# Side-chain changes in a nanobody against an SMI1/KNR4 family protein

The target was an SMI1/KNR4 family protein from Streptomyces.

Target sequence: MINDYHQAVVGLLGEPRNVFANHGAWQLIEESLGMSLPQDYKDLVDEYAPVQVNGHLYLEHPANEFYELGTWIDETIEDFRGTDWEAGFSCPGYEKSGPSFGGHGGMIPLACTDRSEYVFLAPGVNSGQWRILSCDRDWNDLHEHRMEFSEWLYRYLMGEDMFEPGQGVFYAGPVRLESLPIAAGDRKSEWFGPHREI

Starting nanobody, numbered sequentially along the chain: EVQLLESGGGLVQPGGSLRLSCAASGFTISDDIMSWVRQAPGKGPEWVSAISDSDGTTDYADSVKGRFTISRDNSKNTLYLQMNSLRAEDTAVYYCAKARYMRVPHLAYRGQGTLVTVSS

This is the structural model for those sequences.
């Protein structure tokens, strides 16, 4: 039984690099959204971002001026608001209103993948807790996960299909990590989390 | 003012070909990652192809690899997508866009799109 999913994730990713360890940058994003973001998400981003996990999941940092998370969040909200969400789109918790993006009760993008899959934060339905909505690469459906971001990430790293039920891609062996650019011309570096038997 | 203007769409039979163009103004296309993104009716955007700002490296979605070719003409500030062996599932509005990453759709800086319909 896992009692601390943040610690469990650190066990899979290895020692944090803390590239942007101190940051007023979260305050700017939260003021713009009119809400606080979950602490476990902010802690994991502070510890590991900017990074790409298994050549798949991107995590950006708000202090990375080259690829700023806050700018990416705003752009992604605009993309999703501009999409024609007619007939057949499944959006748990927004069945009557339709999908809503941005602060004030809408979905907040937290991360994306190299396959156009998205991870959203959403307010809990009838519980008051946060939930995570994962968007598949065709944007056909949002898949609801009633869990915090650290649990979502742990399950993702353990090989659960968090984006498309029954079609998950499993990344066996140590978790692979790659740096993302923080300045023009940066070269990628690659490292691995601790050895594991899977 | 940054503008992207897509053209070259139309109605085509399966197995046919089209060449899409994207005329850019207000910025130099070789300074950015440029991409083609498509959106079928009632679906989210799907990344199709991108060309790197640095060395001109190209990349393609698996669904179009071997059939589509992205290119650019820097002297005309124009991006192209050559589409061969078209299939019904290629029917979509195609957008030219500035991109932050090689393999992620971003529509924040896109044109109005050009419709490609593949139907017998």
């Amino acid at each position: 039984m896992i009692n601390d999913y943040h610690q469990a994730v650190v066990g899979l990713l290895g020692e944090p690099r803390n590239v942007f360890a101190n940051h007023g940058a979260w305050q700017l994003i939260e003021e713009s959204l009119g809400m606080s973001l979950p602490q476990d998400y902010k802690d994991l981003v502070d510890e590991y971002a900017p990074v790409q996990v298994n050549g798949h999941l991107y995590l950006e940092h708000p202090a990375n001026e080259f690829y700023e998370l806050g700018t990416w969040i705003d752009e992604t909200i605009e993309d999703f608001r501009g999409t024609d969400w007619e007939a057949g789109f499944s959006c748990p918790g927004y069945e009557k209103s339709g999908p809503s993006f941005g602060g004030h009760g809408g979905m907040i993008p937290l991360a994306c993948t190299d396959r156009s899959e998205y991870v959203f934060l959403a307010p809990g339905v009838n519980s008051g807790q946060w939930r995570i909505l994962s968007c598949d690469r065709d944007w056909n459906d949002l898949h609801e996960h009633r869990m915090e971001f650290s649990e979502w990430l742990y399950r993702y790293l353990m090989g659960e299909d968090m984006f498309e039920p029954g079609q998950g891609v499993f990344y066996a062996g140590p978790v692979r990590l790659e740096s993302l650019p923080i300045a023009a011309g940066d070269r990628k570096s690659e490292w691995f989390g601790p050895h594991r038997e899977i | 003012e940054v503008q992207l203007l897509e053209s070259g769409g139309g109605l085509v039979q399966p197995g046919g070909s089209l060449r899409l163009s994207c005329a850019a103004s207000g910025f130099t296309i070789s300074d950015d990652i440029m991409s083609w993104v498509r959106q079928a009716p009632g679906k989210g955007p799907e990344w199709v192809s991108a060309i790197s700002d640095s060395d001109g490296t190209t990349d393609y979605a698996d669904s179009v690899k071997g059939r589509f070719t992205i290119s650019r003409d820097n002297s005309k500030n124009t991006l192209y997508l050559q589409m061969n062996s078209l299939r019904a599932e290629d029917t979509a509005v195609y957008y030219c866009a500035k991109a932050r990453y090689m393999r992620v759709p971003h529509l924040a800086y896109r044109g109005q799109g050009t419709l490609v319909t593949v139907s017998s």

All structures and outcomes here were computed predictions, and none was measured in an experiment.

## 1. R100W

Replacing Arg100 in the binder's CDR3 loop with tryptophan increased predicted affinity. The arginine had lain against target Tyr67 and formed a salt bridge with target Glu75. Tryptophan gave up that bridge, kept Tyr67 and reached Trp72 on the target's helix, suggesting that a broad ring suited these aromatic neighbours better. This design became the parent sequence.

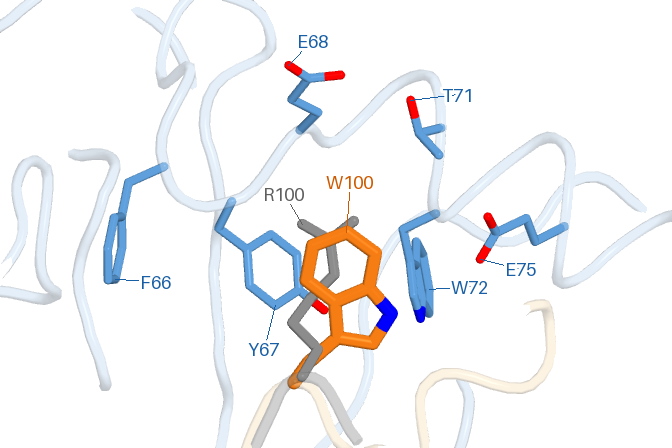
R100W near target Tyr67, Trp72 and Glu75, with the old side chain gray, the new one orange and target residues blue. Here and below, any dashes link polar atoms that lie close in one sampled model; the text counts only contacts that most of the models share.

## 2. R103Q

The CDR3 change R103Q left predicted affinity about the same. Like arginine, glutamine hydrogen-bonded to the backbone of target Asp114, while its own backbone bonded to target Ser116. It added contacts with target Arg115 and Arg137, but neighbouring binder residues lost target Leu180 and Tyr58. A positive charge seemed dispensable here, and the change was not kept.

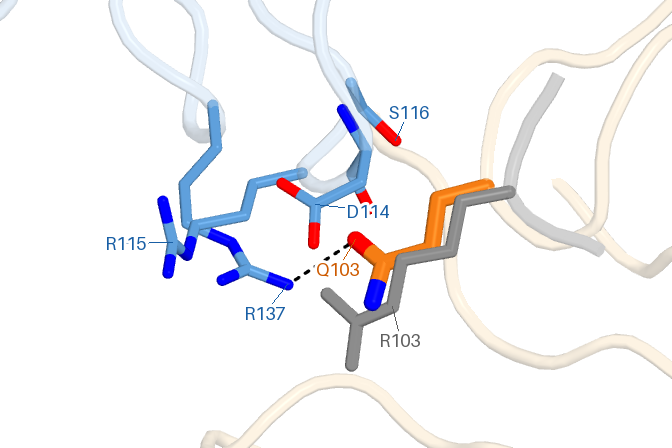
R103Q beside target Asp114, Arg115, Ser116 and Arg137.

## 3. Y101M, H106L and A108H

Predicted affinity increased when Y101M, H106L and A108H were made together in CDR3. Binder Met101 kept the tyrosine's contacts with target Tyr58, Tyr67 and Leu180, though not its hydrogen bond to Glu60. Binder Leu106 rested against target Glu75, where histidine had made a hydrogen bond. Binder His108 reached further than alanine, hydrogen-bonding to target Glu75 and Asp79 and touching Glu78.

Methionine plausibly suited the hydrophobic patch and histidine the acidic helix, but the pose also shifted, and no single change could be credited. All three entered the parent sequence.

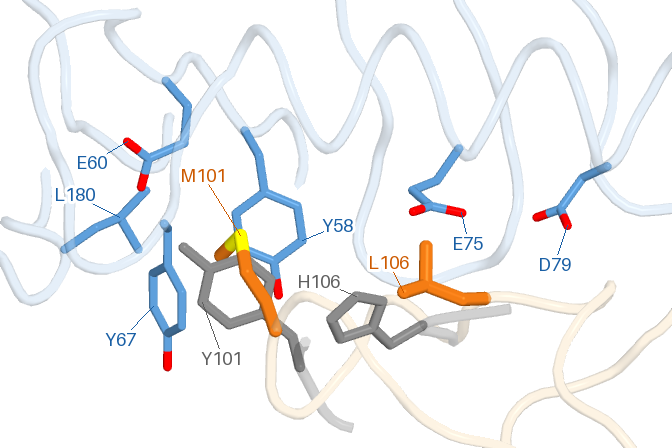
Y101M and H106L with target Tyr58, Tyr67, Glu75 and Leu180.

## 4. L106K

With L106K, predicted affinity decreased. Leucine had leaned on target Glu75, whereas lysine found no stable partner despite the acidic residues nearby. Binder His108 also lost touch with target Glu78. An opposite charge apparently could not replace the close fit of leucine, which stayed in the parent sequence.

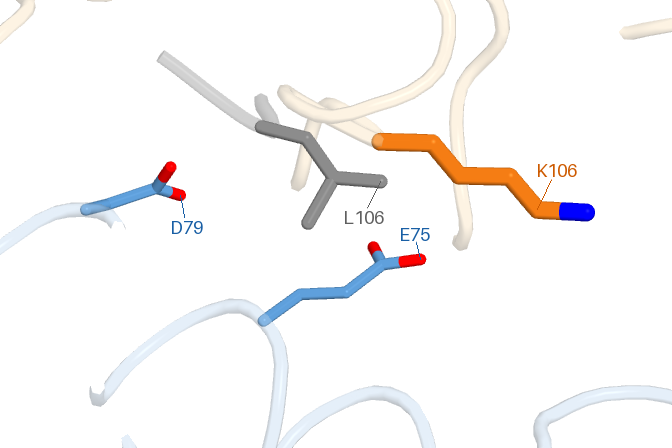
L106K next to target Glu75 and Asp79.

## 5. W100L, M102V and Y109R

The combination of W100L, M102V and Y109R decreased predicted affinity sharply. In the parent sequence, Trp100 had touched target Glu60, Tyr67, Glu68 and Trp72. Binder Tyr109 had hydrogen-bonded to target Glu75, while binder Met102 had no consistent partner. The new design could not be placed reliably on the target, so its contacts were unknown. Losing either aromatic side chain might have mattered, and none of the changes was kept.

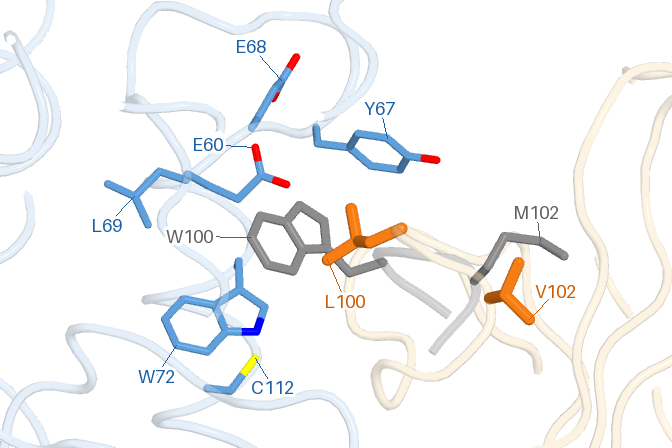
W100L and M102V among target Glu60, Tyr67, Trp72 and Cys112.

## 6. W100R, M101Y and L106S

A large decrease in predicted affinity followed W100R, M101Y and L106S. In a shifted pose, binder Arg100 still met target Tyr67 and Trp72 but lacked the tryptophan's contacts with Glu60 and Glu68. Binder Tyr101 regained its hydrogen bond to target Glu60, while binder Ser106 left target Glu75 and only grazed Asp79. The lost packing probably outweighed the recovered bond. The parent sequence was retained.

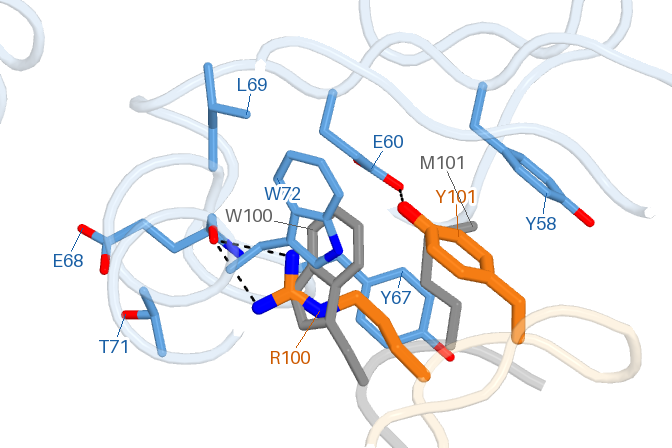
W100R and M101Y with target Tyr58, Glu60, Tyr67 and Trp72.

## 7. W100R

On its own, W100R greatly decreased predicted affinity and was discarded. It removed the ring that had lain against target Tyr67 and Trp72 and hydrogen-bonded to the backbone of Glu68, and no dependable arrangement of the complex emerged. As in the first design, tryptophan was favored over arginine, even with target glutamates close by.

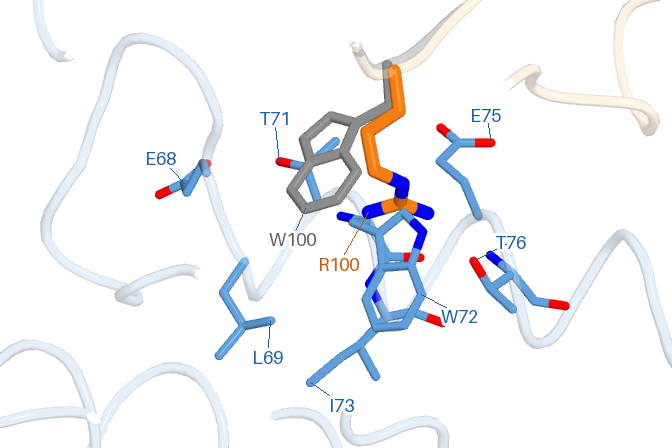
W100R laid onto the earlier design's pose, near target Glu68, Trp72 and Glu75.

## 8. P105E, L107G and Y109W

Predicted affinity decreased steeply for the CDR3 changes P105E, L107G and Y109W. Binder Pro105 had only brushed target Asp79, binder Leu107 had rested on target Trp139, and binder Tyr109 had bonded to target Glu75. The new complex was too uncertain to interpret. Removing a proline and adding a glycine may have loosened the loop, and glutamate may have been repelled by the acidic helix. The changes were dropped.

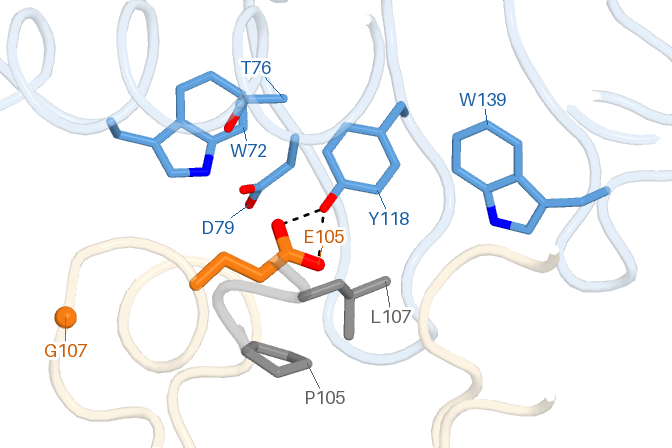
P105E and L107G near target Trp72, Asp79, Tyr118 and Trp139.

## 9. D53I, T57S and W100R

Two CDR2 changes, D53I and T57S, were combined with W100R, and predicted affinity decreased greatly. Neither CDR2 residue had held a steady contact with the target, and the new design had no trustworthy placement. W100R alone had already caused a large decrease, so this showed only that the other two changes did not rescue it. The parent sequence stood.

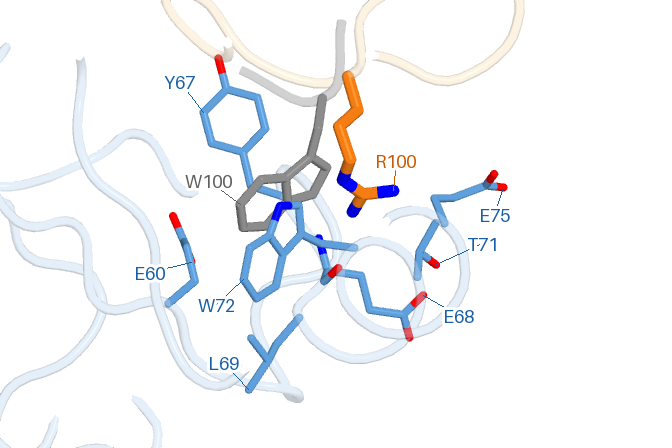
W100R superimposed on the earlier design's pose, with target Glu60, Tyr67, Glu68 and Trp72.

## 10. W100L

The single change W100L produced a large decrease in predicted affinity and was not kept. The binder's position on the target became uncertain. Leucine is hydrophobic, but it lacks the flat surface that had spanned target Tyr67 and Trp72 and the ring NH that can donate a hydrogen bond. Hydrophobicity alone appeared insufficient here.

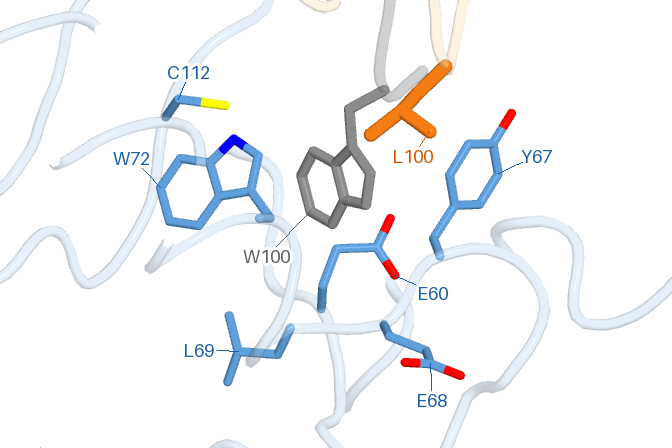
W100L among target Glu60, Tyr67, Glu68 and Trp72.

## 11. L107P

Predicted affinity decreased sharply with L107P. Binder Leu107 had contacted target Trp139 through its side chain and hydrogen-bonded to target Asp79 through its backbone. Proline has no backbone NH and restricts loop shape, so it could have disrupted both interactions, although there was no reliable model to confirm this. Leucine was retained.

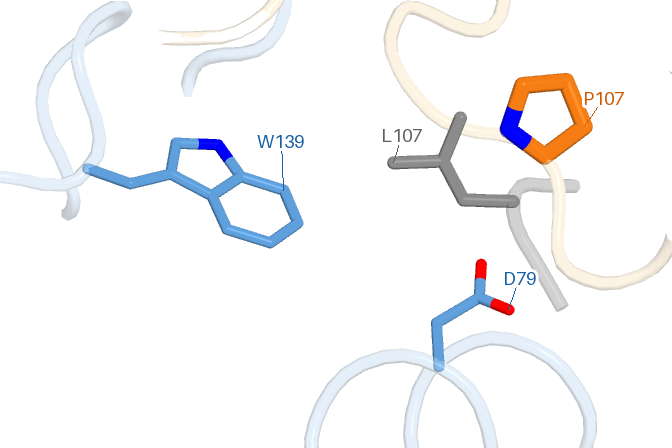
L107P laid onto the earlier design's pose, beside target Asp79 and Trp139.

## 12. L106I

Exchanging leucine for its isomer, L106I, greatly decreased predicted affinity. Leucine had sat against target Glu75, and the isoleucine design could not be positioned with confidence. That contact did not explain so large an effect, though branching nearer the backbone may have disturbed the loop. The parent sequence kept Leu106.

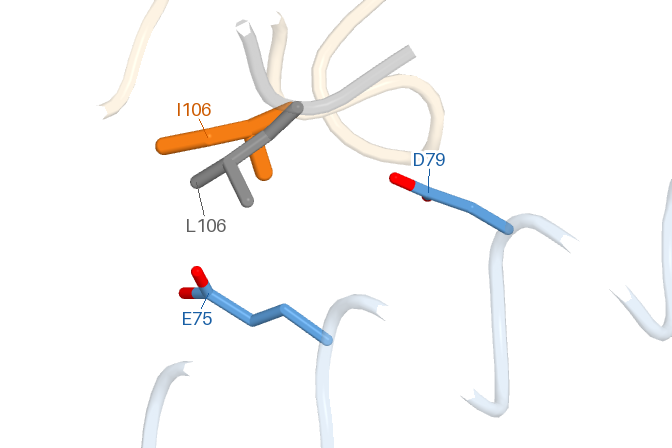
L106I alongside target Glu75 and Asp79.

## 13. R103G

Removing a side chain with R103G gave a large increase in predicted affinity. Arginine had formed a salt bridge with target Asp114, whereas glycine made a backbone-to-backbone hydrogen bond with target Ser116. Binder framework residue Trp47 also came against target Arg115. In exchange, binder Tyr109 lost its hydrogen bond to target Glu75, and binder Asp59 approached the like-charged target Asp114.

Since glutamine had made little difference in an earlier parent sequence, glycine's small size or backbone freedom was a likelier cause than the loss of charge. This design became the parent sequence.

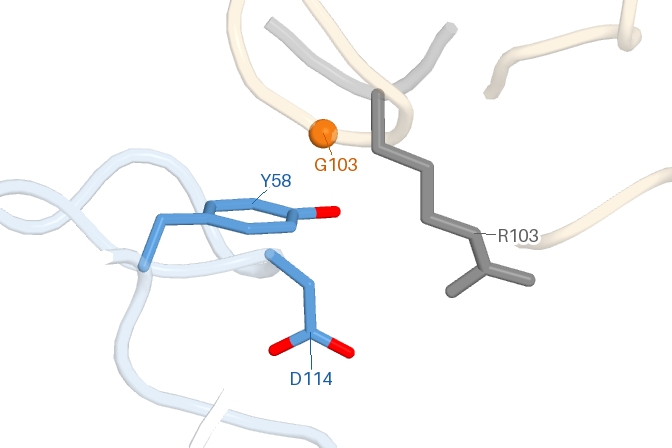
R103G with target Tyr58 and Asp114.

## 14. W100R, M101Y and L106H

Restoring three starting residues through W100R, M101Y and L106H decreased predicted affinity by a wide margin. Binder Arg100 formed a salt bridge with target Glu60 but lacked the tryptophan's contacts with Glu68 and Thr71. Binder Tyr101 hydrogen-bonded to the same Glu60, and binder His106 scarcely reached target Glu75. Target Arg115 lost its contacts with binder Trp47 and Asp59. Added polar bonds again seemed unable to make up for lost packing, and the design was set aside.

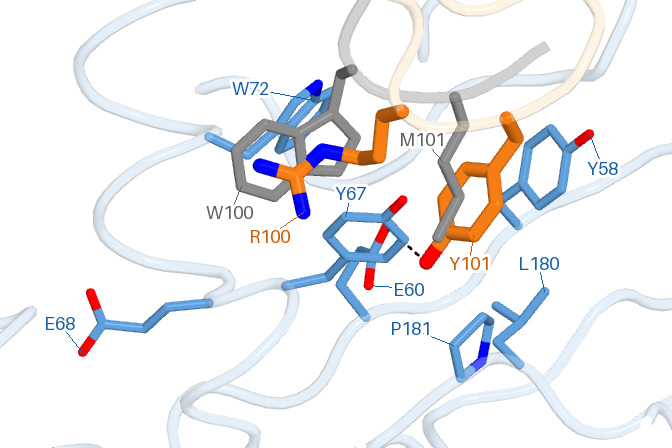
W100R and M101Y among target Tyr58, Glu60, Tyr67, Trp72 and Leu180.

## 15. W100D

With W100D, predicted affinity decreased steeply. Tryptophan had hydrogen-bonded to target Glu60 and lain against Tyr67, Glu68, Thr71 and Trp72. The aspartate design yielded no credible pose, but a short acidic side chain would probably leave this surface uncovered and repel the glutamates. It was not carried forward.

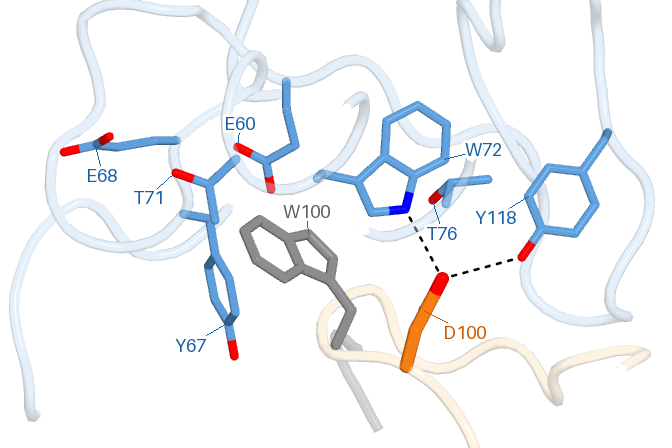
W100D near target Glu60, Tyr67, Glu68, Thr71 and Trp72.

## 16. W100V

The change W100V greatly decreased predicted affinity, and the binder's placement became unreliable. Valine was presumably too small to span target Tyr67 and Trp72, and its side chain could not hydrogen-bond to Glu60. Tryptophan stayed, having outperformed basic, acidic and aliphatic replacements.

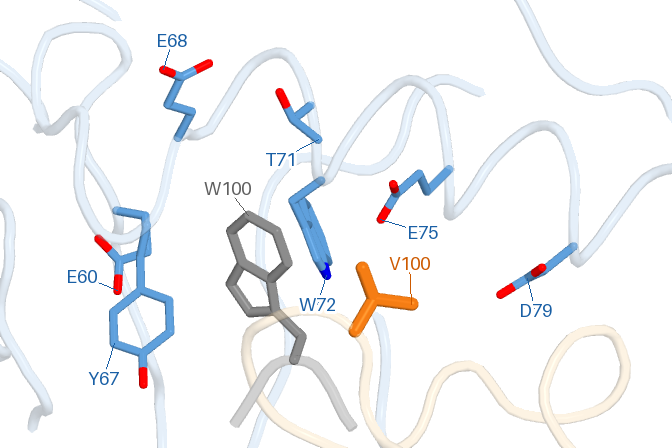
W100V with target Glu60, Tyr67, Thr71 and Trp72.

## 17. L107Q

A large decrease in predicted affinity came with L107Q. Leucine had nestled against target Asp79 and Trp139, and the glutamine design's contacts could not be established. Unlike proline, glutamine keeps the backbone NH, so the two results together suggested that the nonpolar leucine side chain itself mattered. The parent sequence was unchanged.

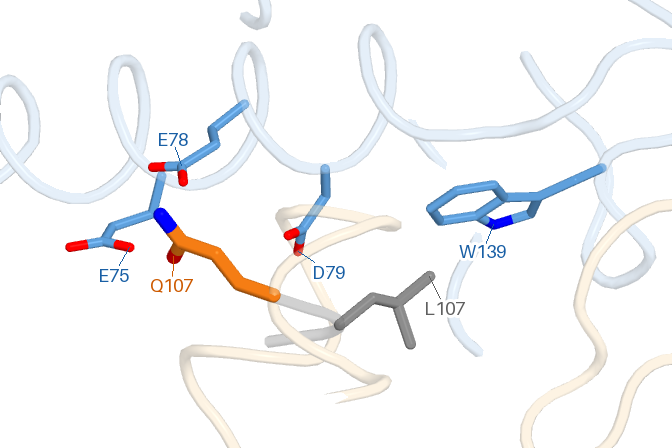
L107Q overlaid on the earlier design's pose, near target Glu78, Asp79 and Trp139.

## 18. H108K

Predicted affinity decreased sharply with H108K. Lysine formed a salt bridge with target Glu78 and kept the backbone bond to Asp79, but lost the histidine's packing and its side-chain hydrogen bonds to Glu75 and Asp79. Binder Trp100 also lost its hydrogen bond to target Glu60, and binder Trp47 left target Arg115. The compact ring apparently fitted this helix better than a long, charged chain, and the change was not kept.

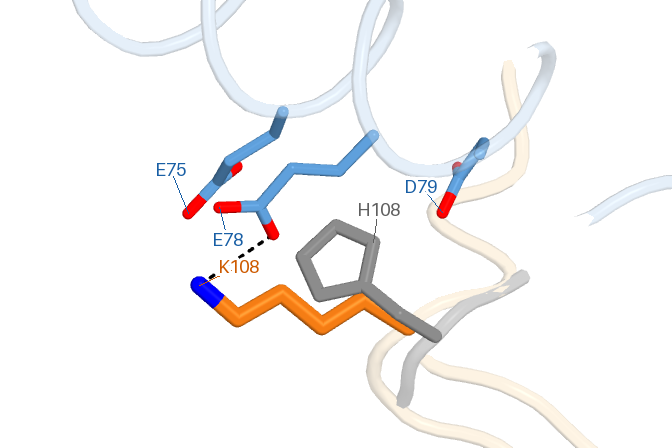
H108K beside target Glu75, Glu78 and Asp79.

## What the predictions favored

The best design overall was design 13, which carried R100W, Y101M, R103G, H106L and A108H. Its predicted affinity was far above that of the starting nanobody, and its interface was modelled with confidence.

Final sequence: EVQLLESGGGLVQPGGSLRLSCAASGFTISDDIMSWVRQAPGKGPEWVSAISDSDGTTDYADSVKGRFTISRDNSKNTLYLQMNSLRAEDTAVYYCAKAWMMGVPLLHYRGQGTLVTVSS

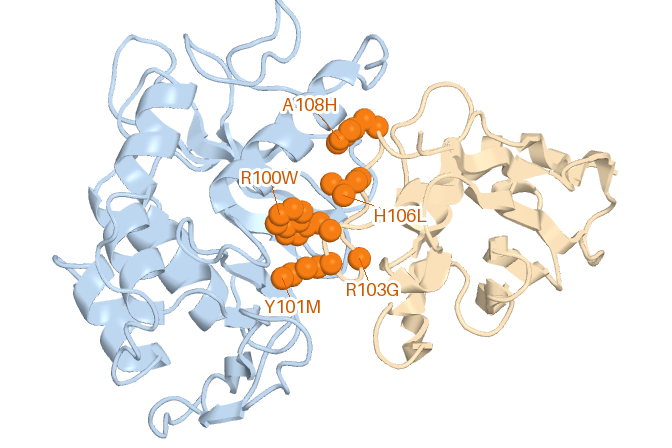
The whole final complex, with the target pale blue, the binder pale orange and side chains that differ from the start as orange spheres.

CDR3 carried most of the modelled interface, supported by framework Pro45 against target Trp139 and framework Trp47 against target Arg115 and Ser116. The predictions favored tryptophan at binder position 100, covering target Tyr67 and Trp72, and glycine at 103, meeting the backbone of target Ser116. Along the target's acidic helix they favored leucine at binder positions 106 and 107, the latter also reaching target Trp139, and a hydrogen-bonding histidine at 108. Binder Met101 and Val104 supplied nonpolar contacts around target Tyr58, although neither was tested by a change made alone.

The predictions disfavored smaller or charged residues at 100, lysine or even isoleucine at 106, proline or glutamine at 107, and lysine at 108. Although the target site was rich in acidic residues, every design that added a positive side chain decreased predicted affinity. Close packing and well-placed hydrogen bonds appeared to matter more than opposite charge.